The target was a YlbF family regulator from Halobacteria.

Target sequence: MSEHVTTNSAVDDRLAAFIETITESEPYQQFVDSQQQLKADDDAQELLREFQTKQQQLQRDGFDQETMGELRELKAEMEDNETISDVRAAEAELVTLLEQTNDIISEKIGQEFAQTTGGGCC

Starting binder sequence: SPSIERVQLALLRDVRSPVFKLARLEIKDPEKRKRFERQVRKIIKEAEDNVREQARRGGGSMTGFEAELKRIVEKFKEALKQ

The predicted pose of the binder on its target:
Amino acid sequence: MSEHVTTNSAVDDRLAAFIETITESEPYQQFVDSQQQLKADDDAQELLREFQTKQQQLQRDGFDQETMGELRELKAEMEDNETISDVRAAEAELVTLLEQTNDIISEKIGQEFAQTTGGGCC
Amino acid sequence: SPSIERVQLALLRDVRSPVFKLARLEIKDPEKRKRFERQVRKIIKEAEDNVREQARRGGGSMTGFEAELKRIVEKFKEALKQ
Repeated sequence: MSEHVTTNSAVDDRLAAFIETITESEPYQQFVDSQQQLKADDDAQELLREFQTKQQQLQRDGFDQETMGELRELKAEMEDNETISDVRAAEAELVTLLEQTNDIISEKIGQEFAQTTGGGCC
Repeated sequence: SPSIERVQLALLRDVRSPVFKLARLEIKDPEKRKRFERQVRKIIKEAEDNVREQARRGGGSMTGFEAELKRIVEKFKEALKQ
């Protein structure tokens, strides 16, 4: 019983370290910061809501040149809005990094575990 | 909200592969390993369903998600004891 607890403790430490590595990473923190900035920016939130409302109108009612014109103007305003642009960039960077590092993270955890010899206590 | 949902689902996906690799290194009994892997898949699926439900309700937030990931790790630890 106690020998299995020691082995499980090494596994527990690796899992906890993995989560902390992700949540303490710069891309993760930048994404969290960008979401907090968006939450505090009423103008950016209004633009996003207006855009979503006009998109829903188009889906419901079909093509309408006035609605399409308003969407183009809102899209231009959103592209010029620094808060919205920062959120989009932070999300893209974080998702890309997670996709690129998934295999690397898996290999590093396996390598670090083998090197620590934590399993030798049984 | 859709941005938060996408990121949270990607993070949950990133957790699964390392946990399976760790199980193959540390759990020698094939039946115990298969049982643990089934429990991990169930735990991740439930977390994904919660993320999607929160996004549907318009309430998704990164606040508290680190704590949610830590709770998922605790469920993995409990599954290891079986």

All structures and effects on binding described here were predicted by a model, and none was measured experimentally.

With the starting design as the reference, the first candidate carried Glu26Leu, in binder helix 1, where the glutamate lay against target Phe113. Predicted affinity fell. The leucine touched target Thr7 and Val11 instead, and binder Leu22 gained a contact with target Arg14. These contacts apparently did not make up for the loss of the glutamate, and the reference was kept.

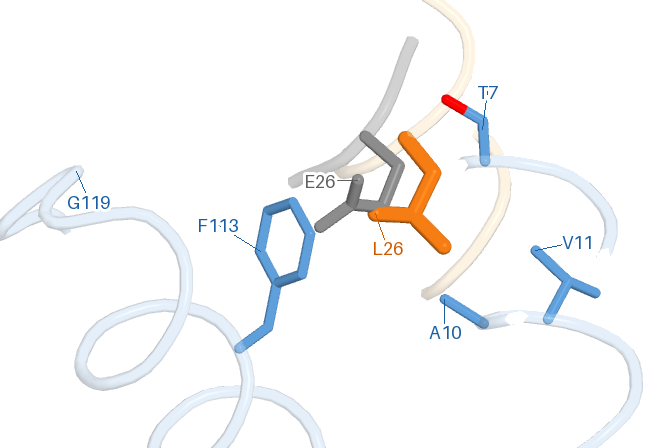
Glu26Leu, with the old side chain in gray, the new one in orange and target residues, including Thr7, Val11 and Phe113, in blue. Here and below, any dashes link polar atoms that lie close in one sampled model; the text counts only contacts that most of the models share.

Leu11His altered a helix 1 residue that sat against target Ile22 and Leu98. Predicted affinity decreased sharply, and the binder could no longer be placed reliably on the target. A polar imidazole ring is probably a poor substitute for leucine between two aliphatic side chains.

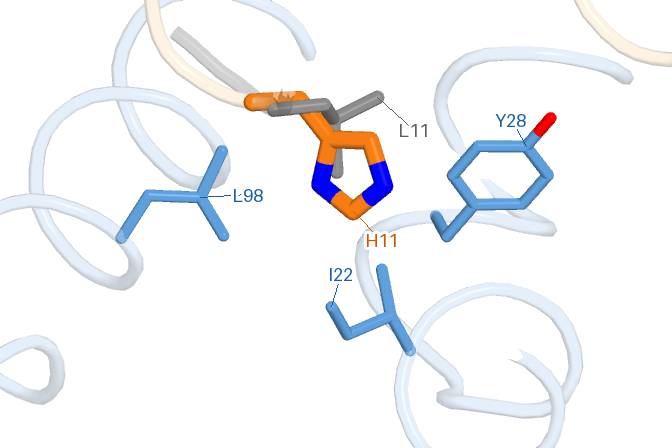
Leu11His, overlaid on the reference pose, with target Ile22, Tyr28 and Leu98.

One helical turn earlier, Val7Leu lengthened a side chain in contact with target Phe31 and Leu94. This candidate came out far behind in the prediction and gave no dependable binding geometry. Because both residues are hydrophobic, the likely cause was shape, with leucine fitting poorly into the space occupied by the compact, β-branched valine.

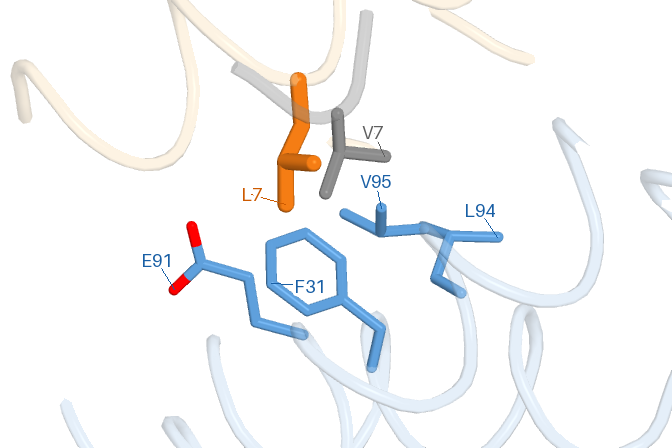
Val7Leu, shown with target Phe31, Glu91, Leu94 and Val95.

Ile4Val removed a methyl group near the start of helix 1, where the isoleucine met target Phe31 and Gln35. Predicted affinity was essentially unchanged, and the substitution was not carried forward. Valine kept both contacts, while binder Val7 picked up one with target Glu91. The extra methyl group appeared to contribute little.

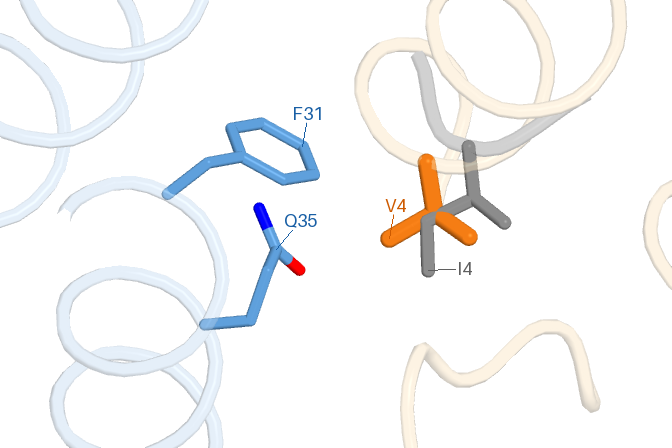
Ile4Val beside target Phe31 and Gln35.

The neighboring substitution Ser3Glu replaced a serine that touched target Phe31 and formed a hydrogen bond with target Glu91. Predicted affinity decreased. The glutamate contacted target Phe31, Val87 and Glu91, but the hydrogen bond was gone and its negative charge lay close to that of Glu91. Repulsion between the two carboxylates was a plausible cause.

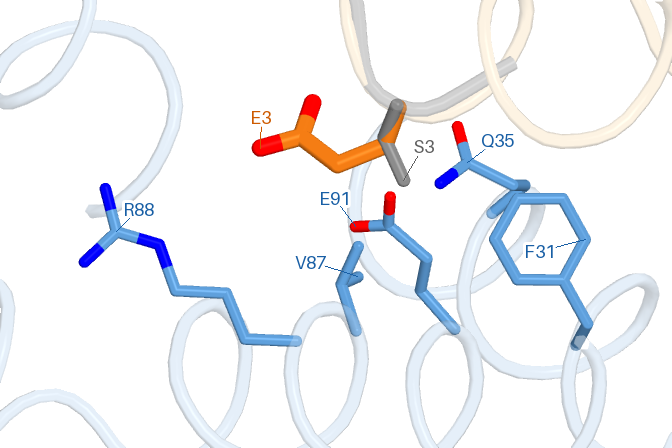
Ser3Glu and nearby target residues, including Phe31, Val87 and Glu91.

Val7Ala shortened the binder side chain that rested on target Phe31 and Leu94. The candidate came out behind in the prediction, and its placement on the target was uncertain. Alanine probably left the hydrophobic site underfilled. Together with Val7Leu, this suggested a close fit around valine, with the longer replacement costing more than the shorter one.

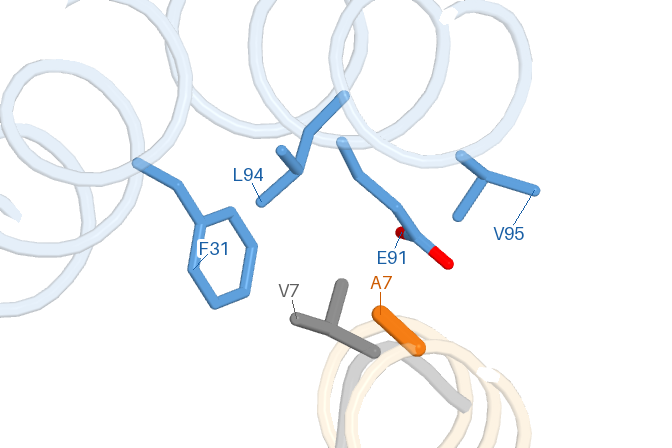
Val7Ala, superimposed on the reference pose, with target Phe31, Glu91, Leu94 and Val95.

In binder helix 3, Phe65Leu changed a residue that only grazed target Tyr28. Predicted affinity fell, and no well-defined complex emerged. So marginal a contact did not explain the result. The aromatic ring may have supported the packing of the binder's own helices.

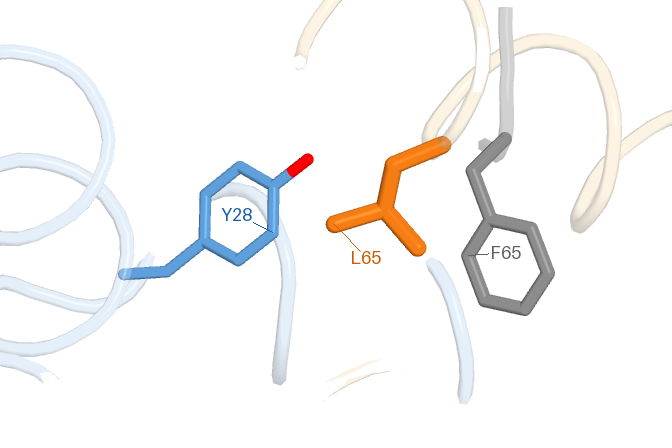
Phe65Leu, shown with target Tyr28.

The candidate Arg6Ser replaced the helix 1 arginine that formed a salt bridge with target Glu91. A decrease in predicted affinity followed. Serine made a hydrogen bond to the same glutamate, and binder Phe76 lost its contact with target Leu15. The small, neutral side chain presumably offered too little in place of arginine's charge and reach.

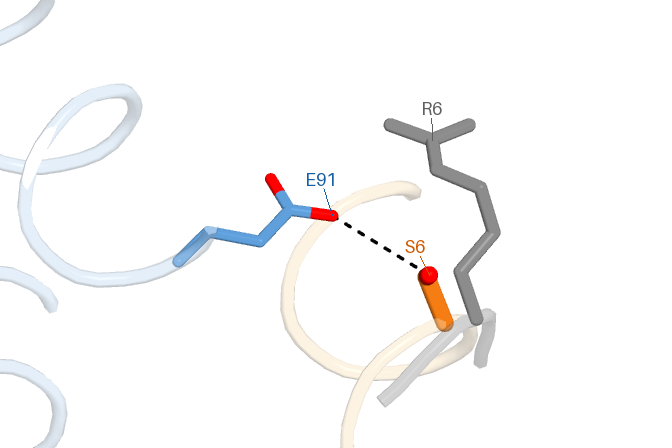
Arg6Ser beside target Glu91.

At the same position, Arg6Tyr exchanged the salt-bridge partner of target Glu91 for an aromatic residue. Predicted affinity held steady, and the reference kept its arginine. Tyrosine lay against target Glu91 and Val95. The charge pair therefore seemed dispensable if a large side chain supplied packing instead, which serine could not.

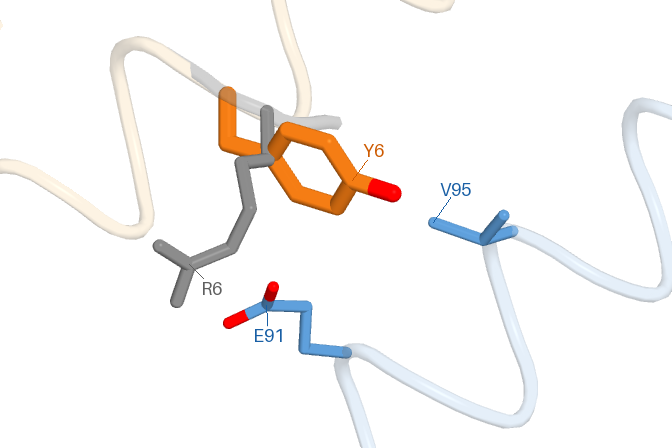
Arg6Tyr with target Glu91 and Val95.

Leu69Ala truncated a helix 3 side chain that contacted target Ile19. Predicted affinity fell steeply, leaving the bound arrangement unresolved. Removing most of the leucine probably opened a gap in the hydrophobic packing against the target, and it may also have loosened the binder's core.

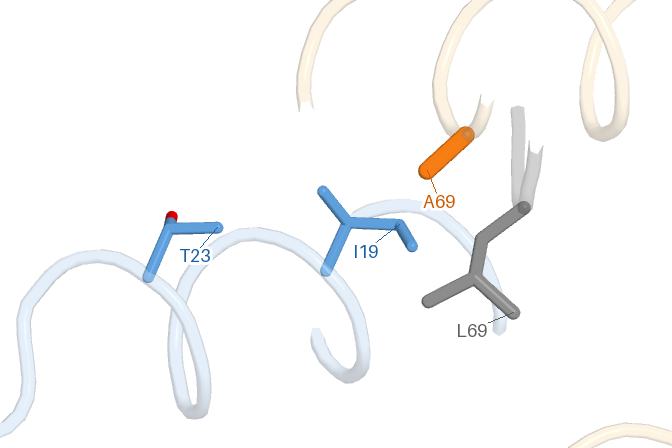
Leu69Ala near target Ile19 and Thr23.

Lys21Leu changed a helix 1 residue that lay against target Ser106. Predicted affinity rose, and this candidate became the reference. The leucine contacted target Ile109, suggesting that a nonpolar side chain suited this patch better than a charged one. Elsewhere, binder Ala10, Asp14 and Val15 gained contacts with target Leu98, Thr101 and Ile19, respectively, while binder Phe76 lost touch with target Leu15.

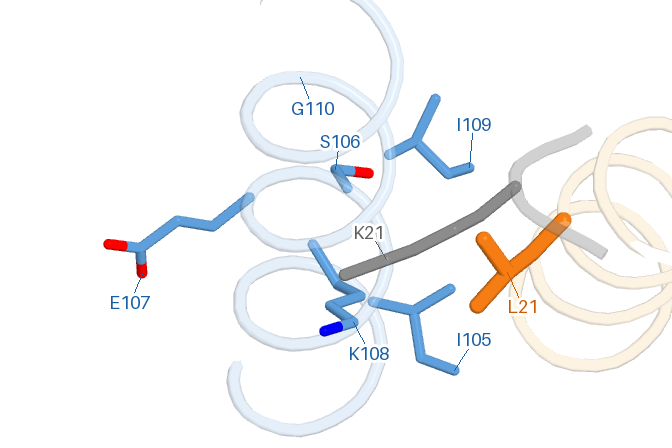
Lys21Leu alongside target residues including Ile105, Ser106, Lys108 and Ile109.

On the Lys21Leu background, Pro18Phe replaced a helix 1 proline that touched target Leu15, Phe18 and Ile105. Predicted affinity increased greatly, and the candidate carrying both substitutions became the reference. The new phenylalanine met the same target residues. Binder Arg6, Leu11 and Arg13 gained contacts with target Val95, Ile22 and Asn102, respectively, whereas binder Leu11 parted from target Tyr28 and binder Arg24 from target Phe113. The larger ring probably filled the hydrophobic site more completely. Removing proline, which lacks a backbone amide hydrogen, may also have made the helix more regular, and the two effects could not be separated.

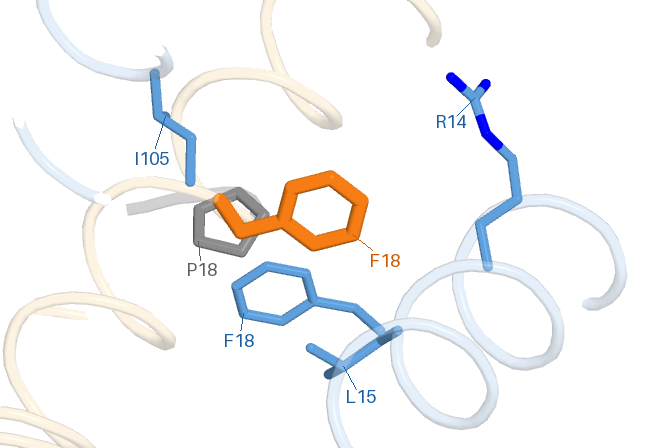
Binder Pro18Phe with target Arg14, Leu15, Phe18 and Ile105.

Asp14Leu altered a helix 1 aspartate that contacted target Phe18, Leu98, Thr101 and Asn102 and hydrogen-bonded to the Asn102 backbone. The candidate came out level with the reference in the prediction and was not adopted. Leucine kept those neighbors without the hydrogen bond, but binder Arg13, Leu21 and Leu25 lost their respective contacts with target Asn102, Lys108 and Glu112. Any benefit from added nonpolar surface may have been offset by these losses.

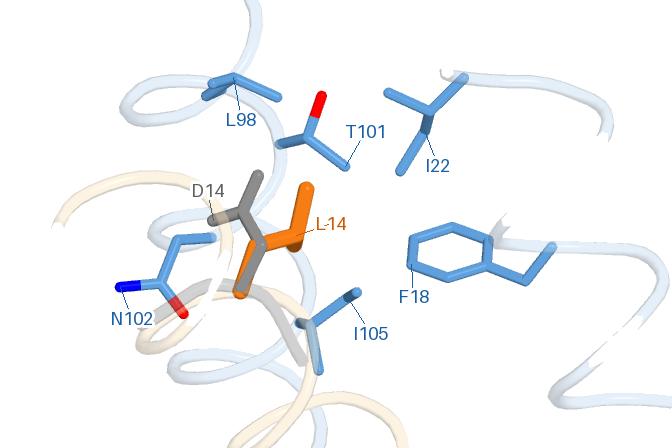
Asp14Leu among target residues including Phe18, Leu98, Thr101 and Asn102.

Ile4Tyr placed an aromatic ring where the binder's isoleucine touched target Phe31 and Gln35. There was no appreciable change in predicted affinity, so isoleucine was retained. Tyrosine preserved both contacts and added a hydrogen bond to target Lys39, while binder Ser3 formed one with target Gln35. Such bonds may yield little where water competes for them. As with Ile4Val, the position appeared tolerant of size.

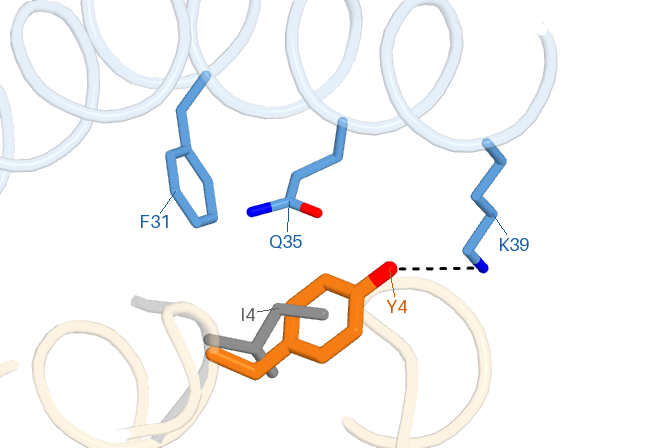
Ile4Tyr with target Phe31, Gln35 and Lys39.

In helix 3, Glu66Val replaced a glutamate that met target Thr23 and Tyr28 and hydrogen-bonded to the latter. Predicted affinity stayed about the same, and the reference stood. Valine touched only target Thr23, and binder Leu25 lost contact with target Glu112. The interaction with the tyrosine thus seemed not to be essential.

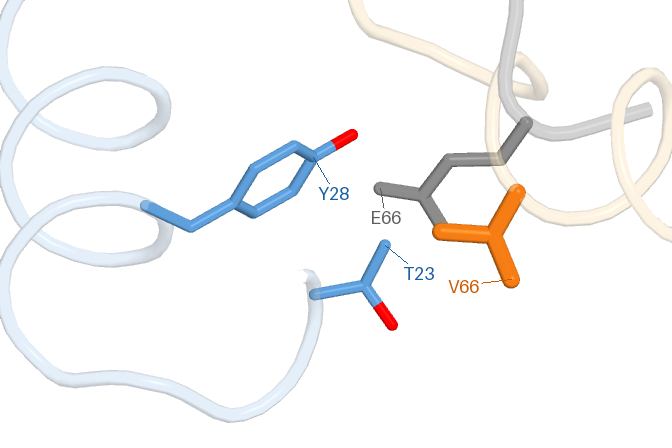
Glu66Val beside target Thr23 and Tyr28.

Ser3Lys introduced a positive charge where the binder's serine contacted target Phe31 and Glu91 and hydrogen-bonded to the glutamate. The prediction put this candidate on a par with the reference, which was kept. Lysine touched only target Glu91, without forming a salt bridge. Binder Arg24 gained a contact with target Phe113, while binder Leu25 and Glu66 lost theirs with target Glu112 and Thr23, respectively. Tolerance of a long side chain here supported charge, more than bulk, as the difficulty with Ser3Glu.

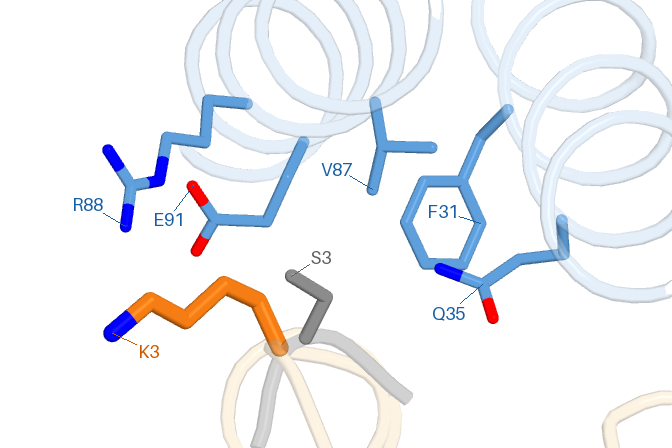
Ser3Lys and surrounding target residues, including Phe31, Val87 and Glu91.

Leu25Glu changed a helix 1 leucine that rested against target Glu112. Predicted affinity neither rose nor fell appreciably, and the substitution was set aside. The glutamate formed a salt bridge with target Arg14 but also lay near the negative charge of target Glu112, so attraction and repulsion may have roughly canceled.

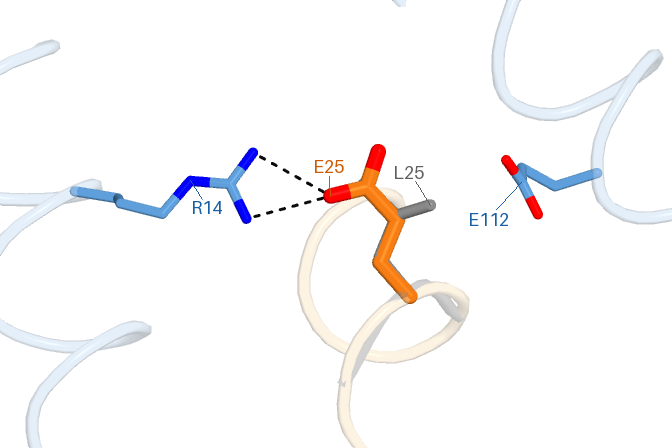
Leu25Glu with target Arg14 and Glu112.

Arg13Ser shortened a helix 1 side chain that touched target Asn102. Predicted affinity remained comparable to that of the reference, which was retained. Serine hydrogen-bonded to Asn102 through both its side chain and its backbone, and binder Asp14 gained a hydrogen bond to the same target residue. These bonds may merely have replaced the arginine's packing and existing bonds to water.

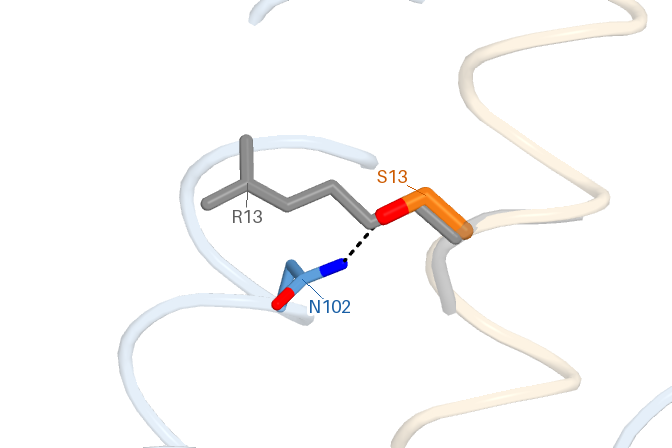
Arg13Ser beside target Asn102.

The best design overall was Pro18Phe+Lys21Leu, which came out far ahead of the starting design in the prediction and had a confidently modeled interface.

Final binder sequence: SPSIERVQLALLRDVRSFVFLLARLEIKDPEKRKRFERQVRKIIKEAEDNVREQARRGGGSMTGFEAELKRIVEKFKEALKQ

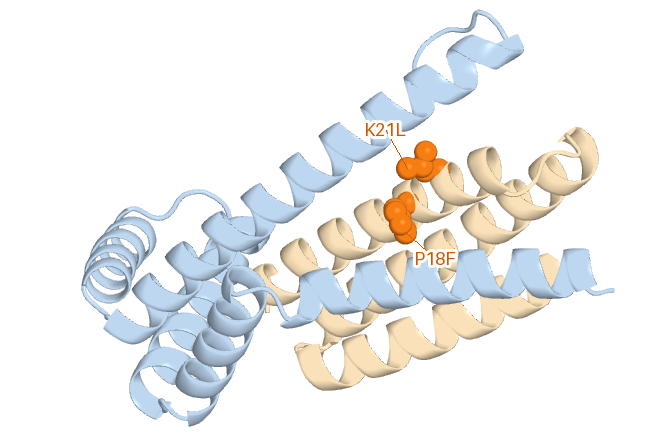
The whole final complex, with the target in pale blue, the binder in pale orange and the side chains changed by Pro18Phe+Lys21Leu as orange spheres.

Taken together, the predictions favored a binder that laid well-fitted nonpolar side chains along the target's hydrophobic helical surface. On binder helix 1, these were a compact valine at position 7 against target Phe31 and Leu94, leucine at 11 against target Ile22 and Leu98, phenylalanine at 18 against target Leu15, Phe18 and Ile105, and leucine at 21 against target Ile105 and Ile109. On helix 3, Phe65 and Leu69 were preferred to smaller residues, possibly as structural support, since neither was among the direct contacts in the final complex.

Near target Glu91, the predictions favored arginine or tyrosine over serine at binder position 6, and serine or lysine over glutamate at position 3. Glutamate was preferred to leucine at binder position 26, where it paired with target Arg14 in the final complex. Binder positions 4, 13, 14, 25 and 66 accepted the substitutions tried, but extra hydrogen bonds or a salt bridge there brought no predicted gain. The main features to avoid in the binder, according to the predictions, were a change of size at position 7, a polar ring at 11, proline at 18, lysine at 21, reduced bulk at 65 or 69, and a negative charge beside target Glu91.